# Swapping side chains on a minibinder for 4a-hydroxytetrahydrobiopterin dehydratase

The target is 4a-hydroxytetrahydrobiopterin dehydratase from Paracoccus.

Target sequence: MTTPDQPGGLLSEAQVQARLDGLDGWGPSADGKAIARRFNVKGYARAVELANLAAWLGNQLNHHADIRFGWGYCEVSFTSHDAGGLTERDLDGARRLNRVLAEAGTRDA

Starting binder: GKYELAELDKYPNGESLVVIYDENGNFVMLAIRNKKGEFSIRAEIKEEYIKKFAKKLGMSLKEARKLYESSFDEFYKKFPDRLKSLQ

The predicted pose of the binder on its target:
């Protein structure tokens, strides 16, 4: 019984949770205004490559993440600054990143 | 691949601006390194970072922004198999 959108595209907490239920590895920030996923990877080179991939994806979507990385990890975070919280674009970014990584994994076979 | 880092500048808050290159010397990304050694790329890059990048490379702000924005696309055009290395 929730509407899909709010004025300005802002998603309600219930709408965000519904989308997150099918979105492996992503969770809300403490203030509920962002979603993030922390990837554990091997070494520094893999963290750099994942950060670059996430930034590349942001260019393709015209919607960029905040990315933090170091040895063994990369954390990608989406929010819609203009809306003051989460919009469908943030969830779409996360969904697409998961899809790209799943496809890359299947290609390694 | 291996990656190399070069520090371009430091800010008063202890953060530094770094460029990451691939093993062939190609530009890969521009990032901020915090005091704890963690790197970040911001969704909305600050103009001061692009200005430092432009100054270091001896190019206009417009050219530096275009290089920064295009580097992610160029990386995956050159290295399509790099997606296989992400597990």
């Amino acid at each position: 019984m929730t509407t899909p959108d709010q004025p300005g595209g802002l998603l309600s907490e219930a709408q965000v949770q519904a989308r997150l239920d099918g979105l492996d590895g992503w969770g809300p920030s403490a203030d509920g205004k962002a979603i993030a996923r922390r990837f554990n990877v091997k070494g520094y080179a893999r963290a750099v490559e994942l950060a670059n991939l996430a930034a590349w994806l942001g260019n393709q979507l015209n919607h960029h993440a905040d990315i933090r990385f170091g040895w063994g990890y990369c954390e990608v975070s989406f929010t819609s600054h203009d809306a003051g919280g989460l919009t469908e674009r943030d969830l779409d970014g996360a969904r697409r990143l998961n899809r790209v990584l799943a496809e890359a994994g299947t290609r390694d076979a | 691949g291996k990656y190399e880092l070069a520090e371009l500048d430091k800010y008063p808050n202890g953060e530094s601006l770094v460029v990451i290159y691939d093993e062939n010397g190609n530009f890969v990304m521009l990032a901020i390194r915090n005091k704890k050694g963690e790197f970040s790329i911001r969704a909305e890059i600050k103009e001061e970072y692009i200005k430092k990048f432009a100054k270091k490379l001896g190019m206009s702000l417009k050219e530096a922004r275009k290089l920064y924005e295009s580097s992610f696309d160029e990386f995956y055009k050159k290295f399509p198999d790099r997606l296989k290395s992400l597990q």

All structures and binding effects here are computed, not measured, and may be mistaken.

## 1. L5V+F39V

Binder L5 grazes target Y44. F39, on the fourth strand, packs against target Y44 and F69 and pairs backbones with F69. In this mutant, predicted target binding is enhanced, making it the running best. V39 keeps its F69 contacts while V5 packs against Y44, perhaps compensating for the missing ring.

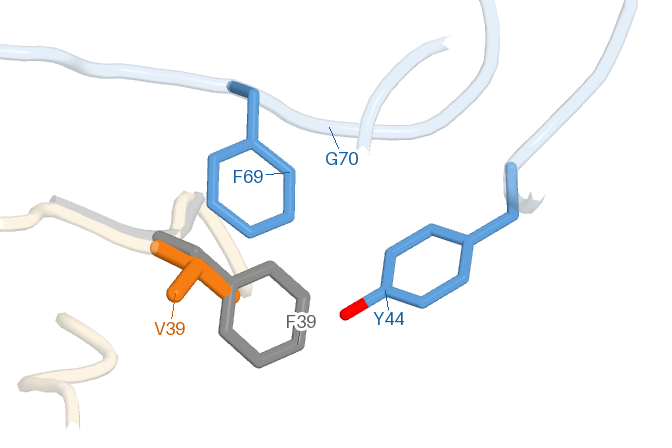
F39V beside target Y44 and F69, with the old side chain gray, the new one orange and the target's residues blue. The close-ups each come from a single predicted structure, whose polar contacts are dashed; only those that persist from model to model count as bonds in the text.

## 2. M29Y+E38W+D73N+Y76F

Binder M29 touches target F69, E38 forms a salt bridge with target R68, D73 hydrogen-bonds to target Q60, and Y76 rests on target L53 and W56. The modelled interface after these swaps is far less stable. No reliable pose emerges. Tryptophan cannot replace the salt bridge, but any of the swaps could be responsible.

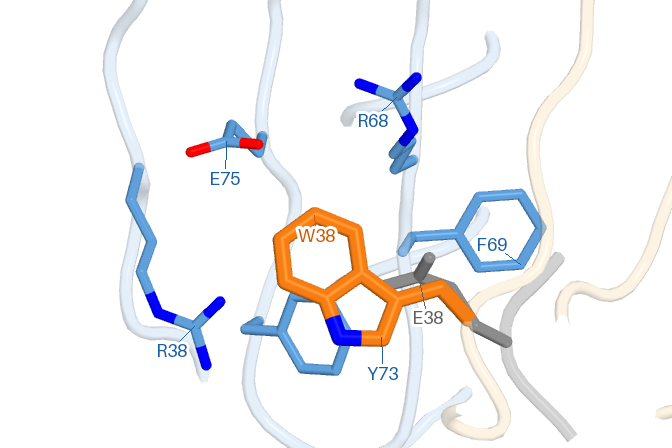
E38W near target R68, F69 and Y73.

## 3. Y3K+L83F

Binder Y3, on the first strand, covers target A45, V48 and E49 and hydrogen-bonds to E49. L83 touches target L53. Should these swaps be made, recognition of the target is predicted to deteriorate sharply. F83 adds target W56, but K3 finds no lasting partner. A flexible lysine probably covers this helix surface poorly.

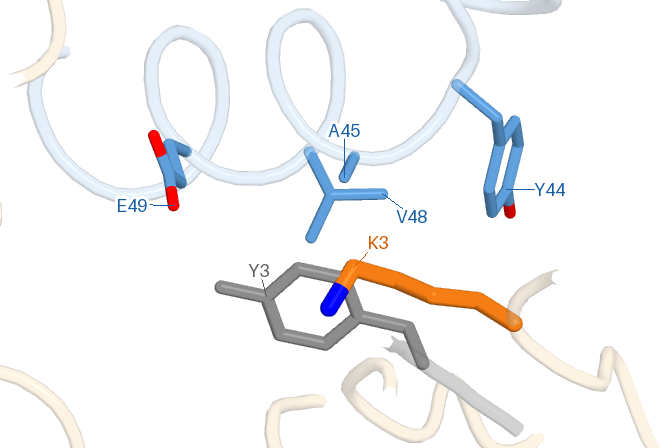
Y3K beside target Y44, A45, V48 and E49.

## 4. V39F+K46L

Binder V39 contacts target F69, while K46, in the first helix, has no regular partner. Predicted target binding is roughly preserved, and the running best stands. F39 regains target Y44 and L46 reaches target H64. However, V5 leaves Y44 and binder E38 loses its hydrogen bond to target Y73, so gains and losses may cancel.

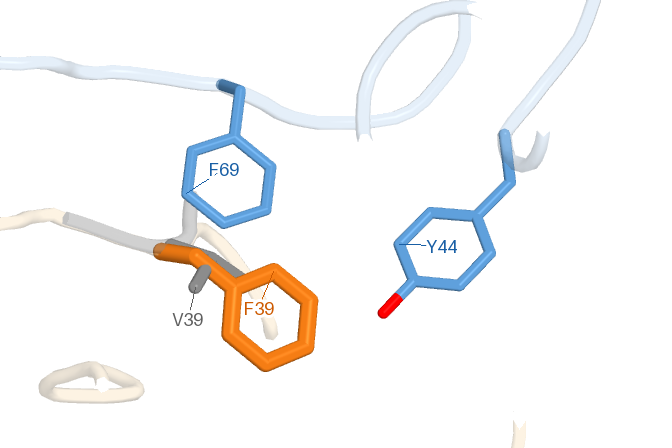
V39F with target Y44 and F69.

## 5. V5A+V39F+K46L+R82K

The previous pair returns with swaps at binder V5, which touches target Y44, and R82, which forms a salt bridge with target E49. The modelled interface is more stable, and this becomes the running best. F39 and L46 make the same gains as before, A5 loses contact, and K82 touches E49 without the bridge. The advantage over mutant 4 lies with V5A, R82K or both; perhaps alanine leaves F39 more room at Y44.

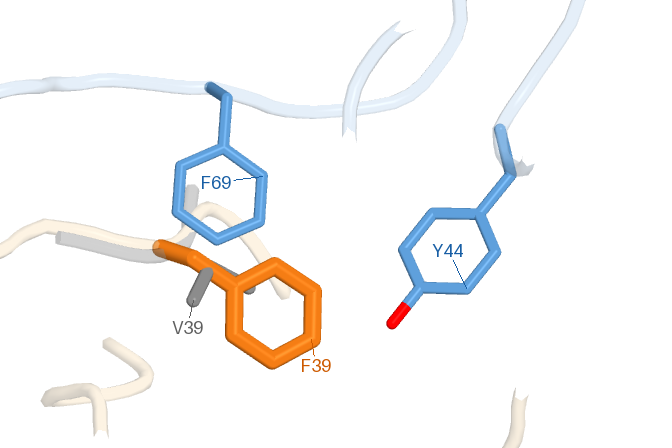
V39F with target Y44 and F69.

## 6. I20L+R42W+E44L+L86F

Binder I20 lies against target F69, R42 skims target D66, E44 touches target H81, and L86 meets target R46 and L50. With these swaps, recognition is expected to deteriorate severely. The complex cannot be placed with confidence. The new rings may crowd the interface, though no single cause can be identified.

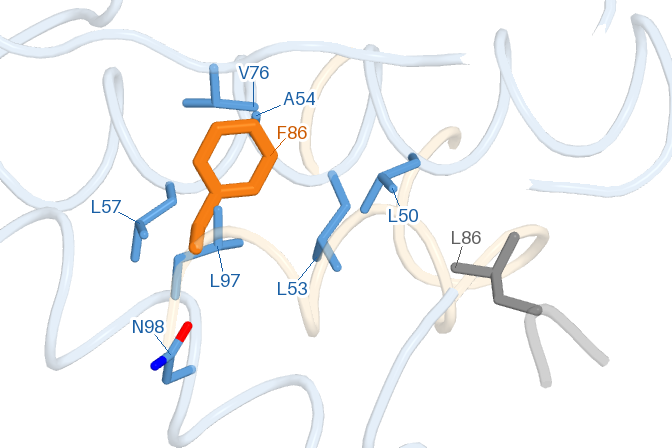
L86F near target L50, L53 and L97, with the mutant overlaid on the earlier pose.

## 7. R42N+E48K

Binder R42 sits in a loop at the edge of target D66, and E48 makes no lasting target contact. Predicted binding is diminished. N42 and K48 engage no more than their predecessors, and binder L83 slips off target A104. The contacts offer little explanation.

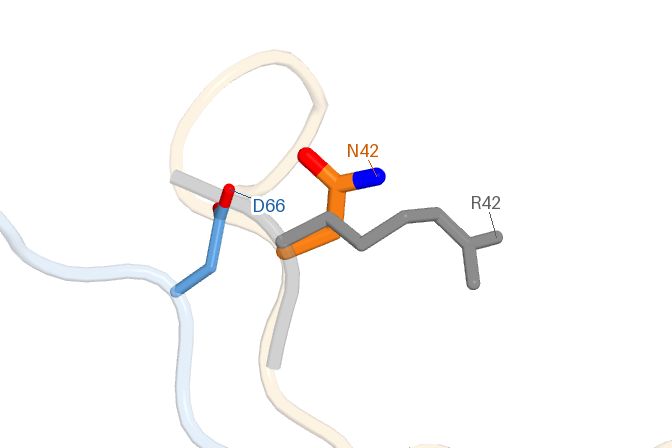
R42N beside target D66.

## 8. Y3N+K82Y

Binder Y3 spans target A45, V48 and E49, and K82 also touches E49. The modelled interface after these swaps is much less stable. N3 reaches only target Y44, and Y82 merely brushes target L53. Both positions abandon E49, and asparagine is probably too short to cover tyrosine's patch.

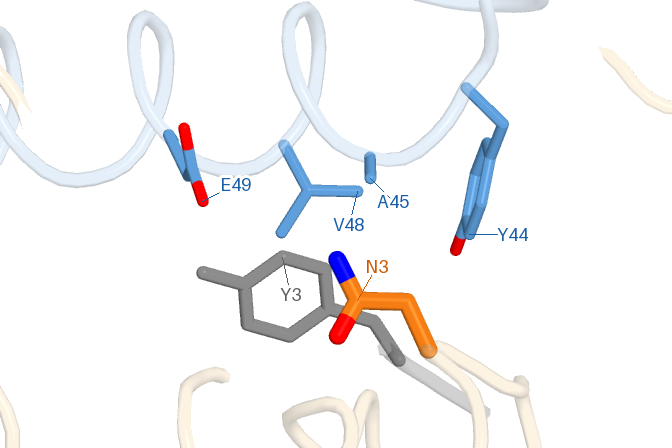
Y3N beside target Y44, A45, V48 and E49.

## 9. A43R+F75E

Binder A43 nestles against target H64, with its backbone hydrogen-bonded to target D66. F75 lies on target E49 and N52. Should both change, recognition is predicted to deteriorate greatly. R43 adds a hydrogen bond to the backbone of target T79, but E75 disengages and the binder's last helix loses contacts. Target E49 may repel the new carboxylate.

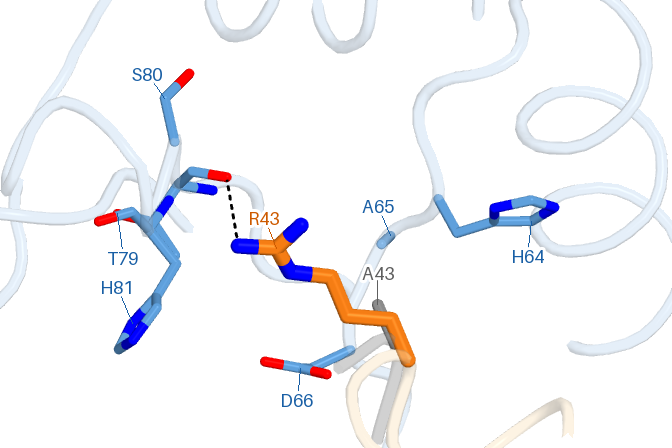
A43R among target H64, D66, T79 and H81.

## 10. R42N+I45K

Binder R42 only grazes target D66, and I45, in the same loop, has no regular partner. Predicted binding is enhanced, giving a new running best. Neither new residue adds a contact, but binder E44, next to K45, now hydrogen-bonds to target H81, suggesting a subtly repositioned loop. R42N also appears in unsuccessful mutant 7, so its companion swap seems to matter.

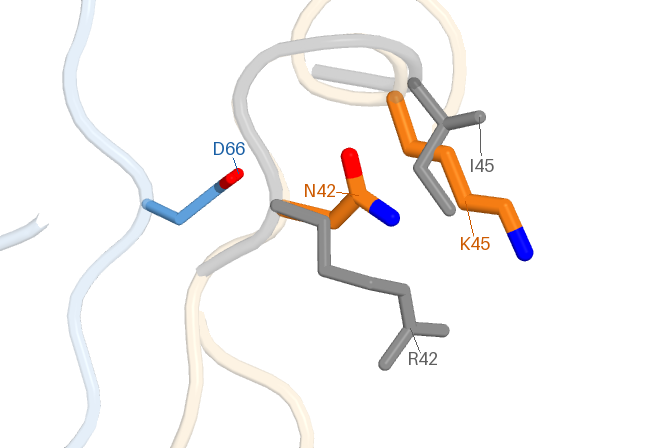
R42N+I45K near target D66.

## 11. A43V+F72R+K82Y+Q87E

Binder A43 touches target H64, and F72 spreads over target N52, A55, W56 and N59. K82 now forms a salt bridge with target E49, and Q87 brushes target G105. The modelled interface is far less stable. V43 retains alanine's contacts, R72 holds only A55, and Y82 and E87 find no partner. Losing the aromatic cover and the salt bridge could both contribute.

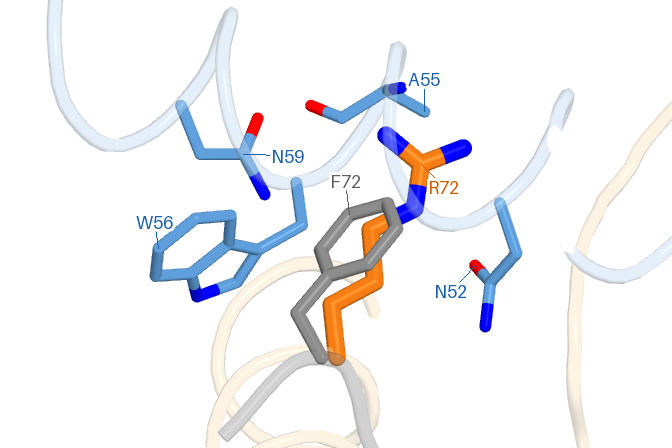
F72R facing target N52, A55, W56 and N59.

## 12. K82R+Q87M

Binder K82 pairs with target E49, while terminal Q87 skims target G105. With these swaps, recognition is expected to continue essentially unaltered, so the running best stays. R82 maintains the salt bridge, as another cation can, and M87 packs against target L101 without evident benefit.

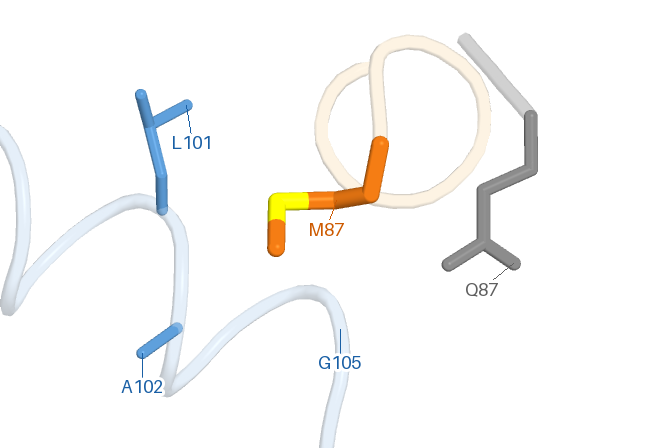
Q87M near target L101 and G105, with the old binder overlaid on the new pose.

## 13. I41V+D73T

Binder I41 pairs backbones with target I67 and packs against I67 and F69. D73 lightly touches target W56 and Q60. Predicted binding is enhanced, and this mutant becomes the running best. V41 keeps only the backbone bond and T73 has no lasting contact, yet the backbone of binder V28 gains a hydrogen bond to target N52. The smaller valine may let the sheet settle closer, although neither swap is tested alone.

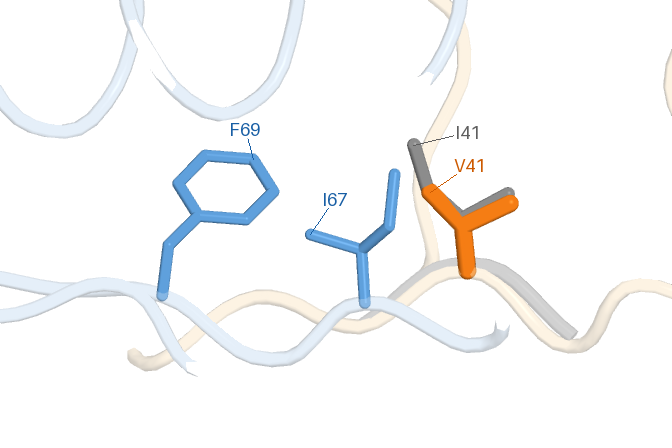
I41V beside target I67 and F69.

## 14. Y3W+F79M

Binder Y3 packs along target A45, V48 and E49, hydrogen-bonding to the last. F79 touches target A104. The modelled interface after these swaps is less stable. W3 covers target Y44, A45 and V48 but gives up E49, while M79 moves to target E49 and L53. The missing tyrosine hydroxyl may be part of the cost.

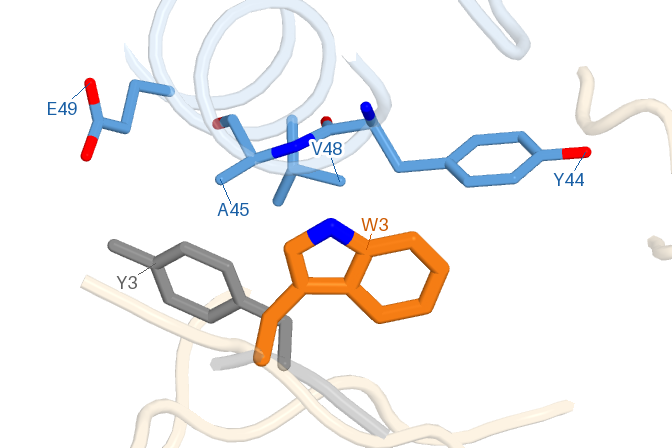
Y3W beside target Y44, A45, V48 and E49.

## 15. E69A+S71D

Binder E69, in the second helix, rests on target N59, and S71 hydrogen-bonds to target N52. Should both be swapped, recognition is predicted to deteriorate. Neither replacement engages the target, the pose moves, and binder V28 and A43 lose their backbone hydrogen bonds. The original polar contacts may help hold the binder in register.

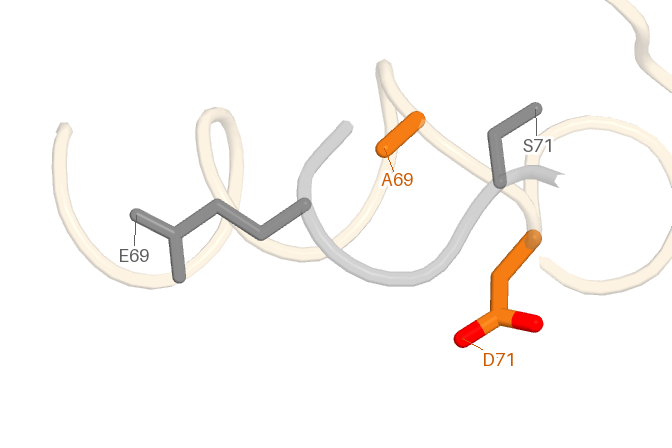
E69A+S71D, with the old binder overlaid on the new pose and no target residue near enough to draw.

## 16. V41Y+K82N

Binder V41 pairs backbones with target I67, while K82 has no persistent contact in the running best. Predicted binding is diminished. Y41 adds packing against target A55 and I67, and N82 stays unengaged. The binder shifts and its Y3 loses target E49, suggesting that the new ring acts as a wedge.

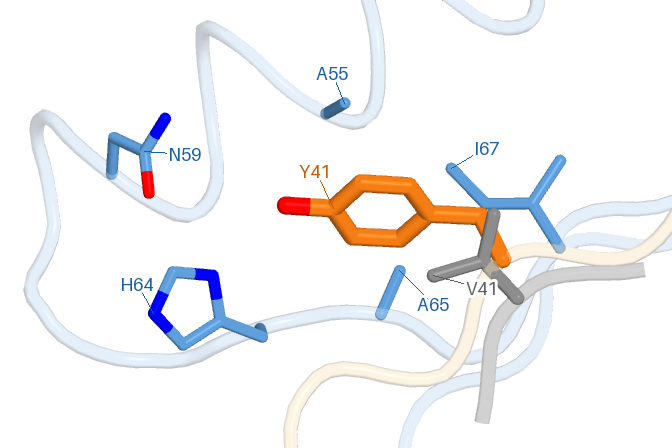
V41Y among target A55, N59, H64 and I67.

## 17. A43T+T73Y

Binder A43 contacts target H64 and D66, and T73 has no regular partner. The modelled interface is less stable. T43 keeps both contacts and Y73 gains target W56. The contacts do not account for the decline, though a branched side chain may fit awkwardly at position 43.

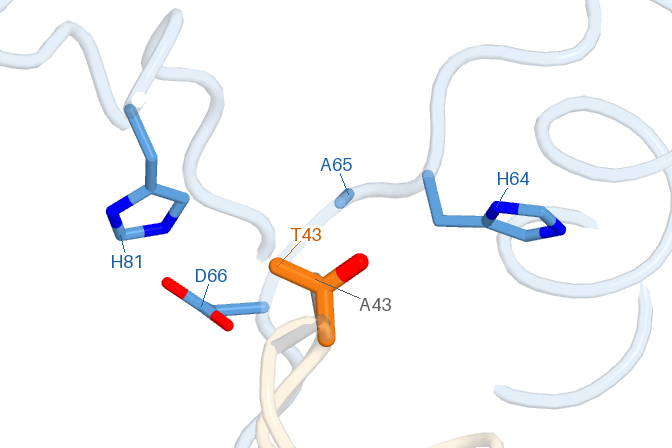
A43T beside target H64, D66 and H81.

## 18. V41A+A43F+Y76L+L83I

Binder V41 and A43 make backbone hydrogen bonds to target I67 and D66, respectively. Y76 now lacks a steady partner, and L83 touches target V100. With these swaps, recognition is expected to deteriorate markedly. A41 keeps its bond and L76 reaches target W56, but I83 disengages. F43 packs against target A55 and H64 while losing D66, and binder L46 leaves H64, possibly displaced by the ring.

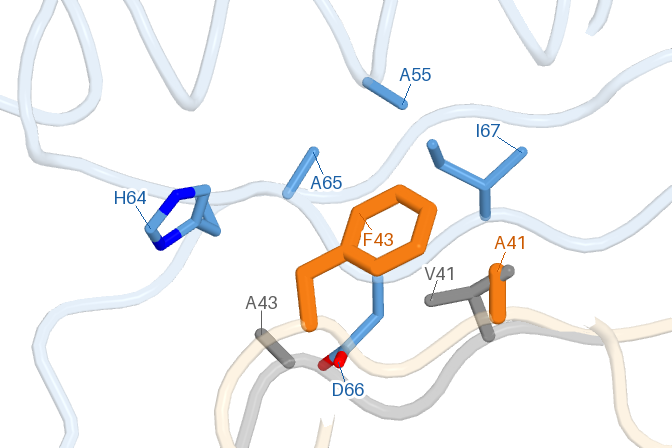
A43F+V41A among target A55, H64, D66 and I67.

## What this target wants from a binder

Mutant 13 is the overall best, with a confidently modelled interface and predicted binding far better than the starting design's. It carries L5A+I41V+R42N+I45K+K46L+D73T+R82K.

Final binder: GKYEAAELDKYPNGESLVVIYDENGNFVMLAIRNKKGEFSVNAEKLEEYIKKFAKKLGMSLKEARKLYESSFTEFYKKFPDKLKSLQ

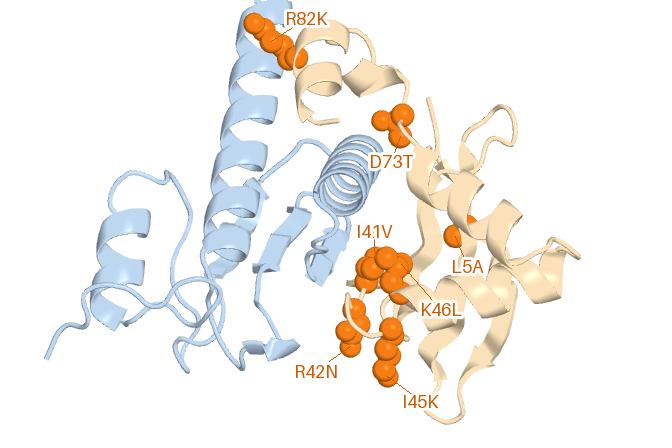
The final complex, with the target pale blue, the binder pale orange and side chains that differ from the start as orange spheres.

The predictions favor a binder strand paired with the target's own, through backbone bonds from binder F39 to target F69 and from V41 to target I67. Binder I20, M29, A31 and F39 surround target F69 with hydrophobic side chains. Just beyond, small A43 and nonpolar L46 meet target H64, and polar E44 bonds to target H81.

Along the target's helix, they favor tyrosine at binder position 3, supplying a ring for target A45 and V48 and a hydroxyl for target E49. Aromatic binder F72 covers target L53 and W56, F75 lies on target E49, and binder S71 and the V28 backbone hydrogen-bond to target N52.

They disfavor replacing binder Y3, enlarging A43, putting a ring at position 41, or placing charges at 72 and 75. Because these swaps all come with others, their individual effects remain inferences. Extra contacts alone do not ensure better predicted binding, especially when existing ones are lost.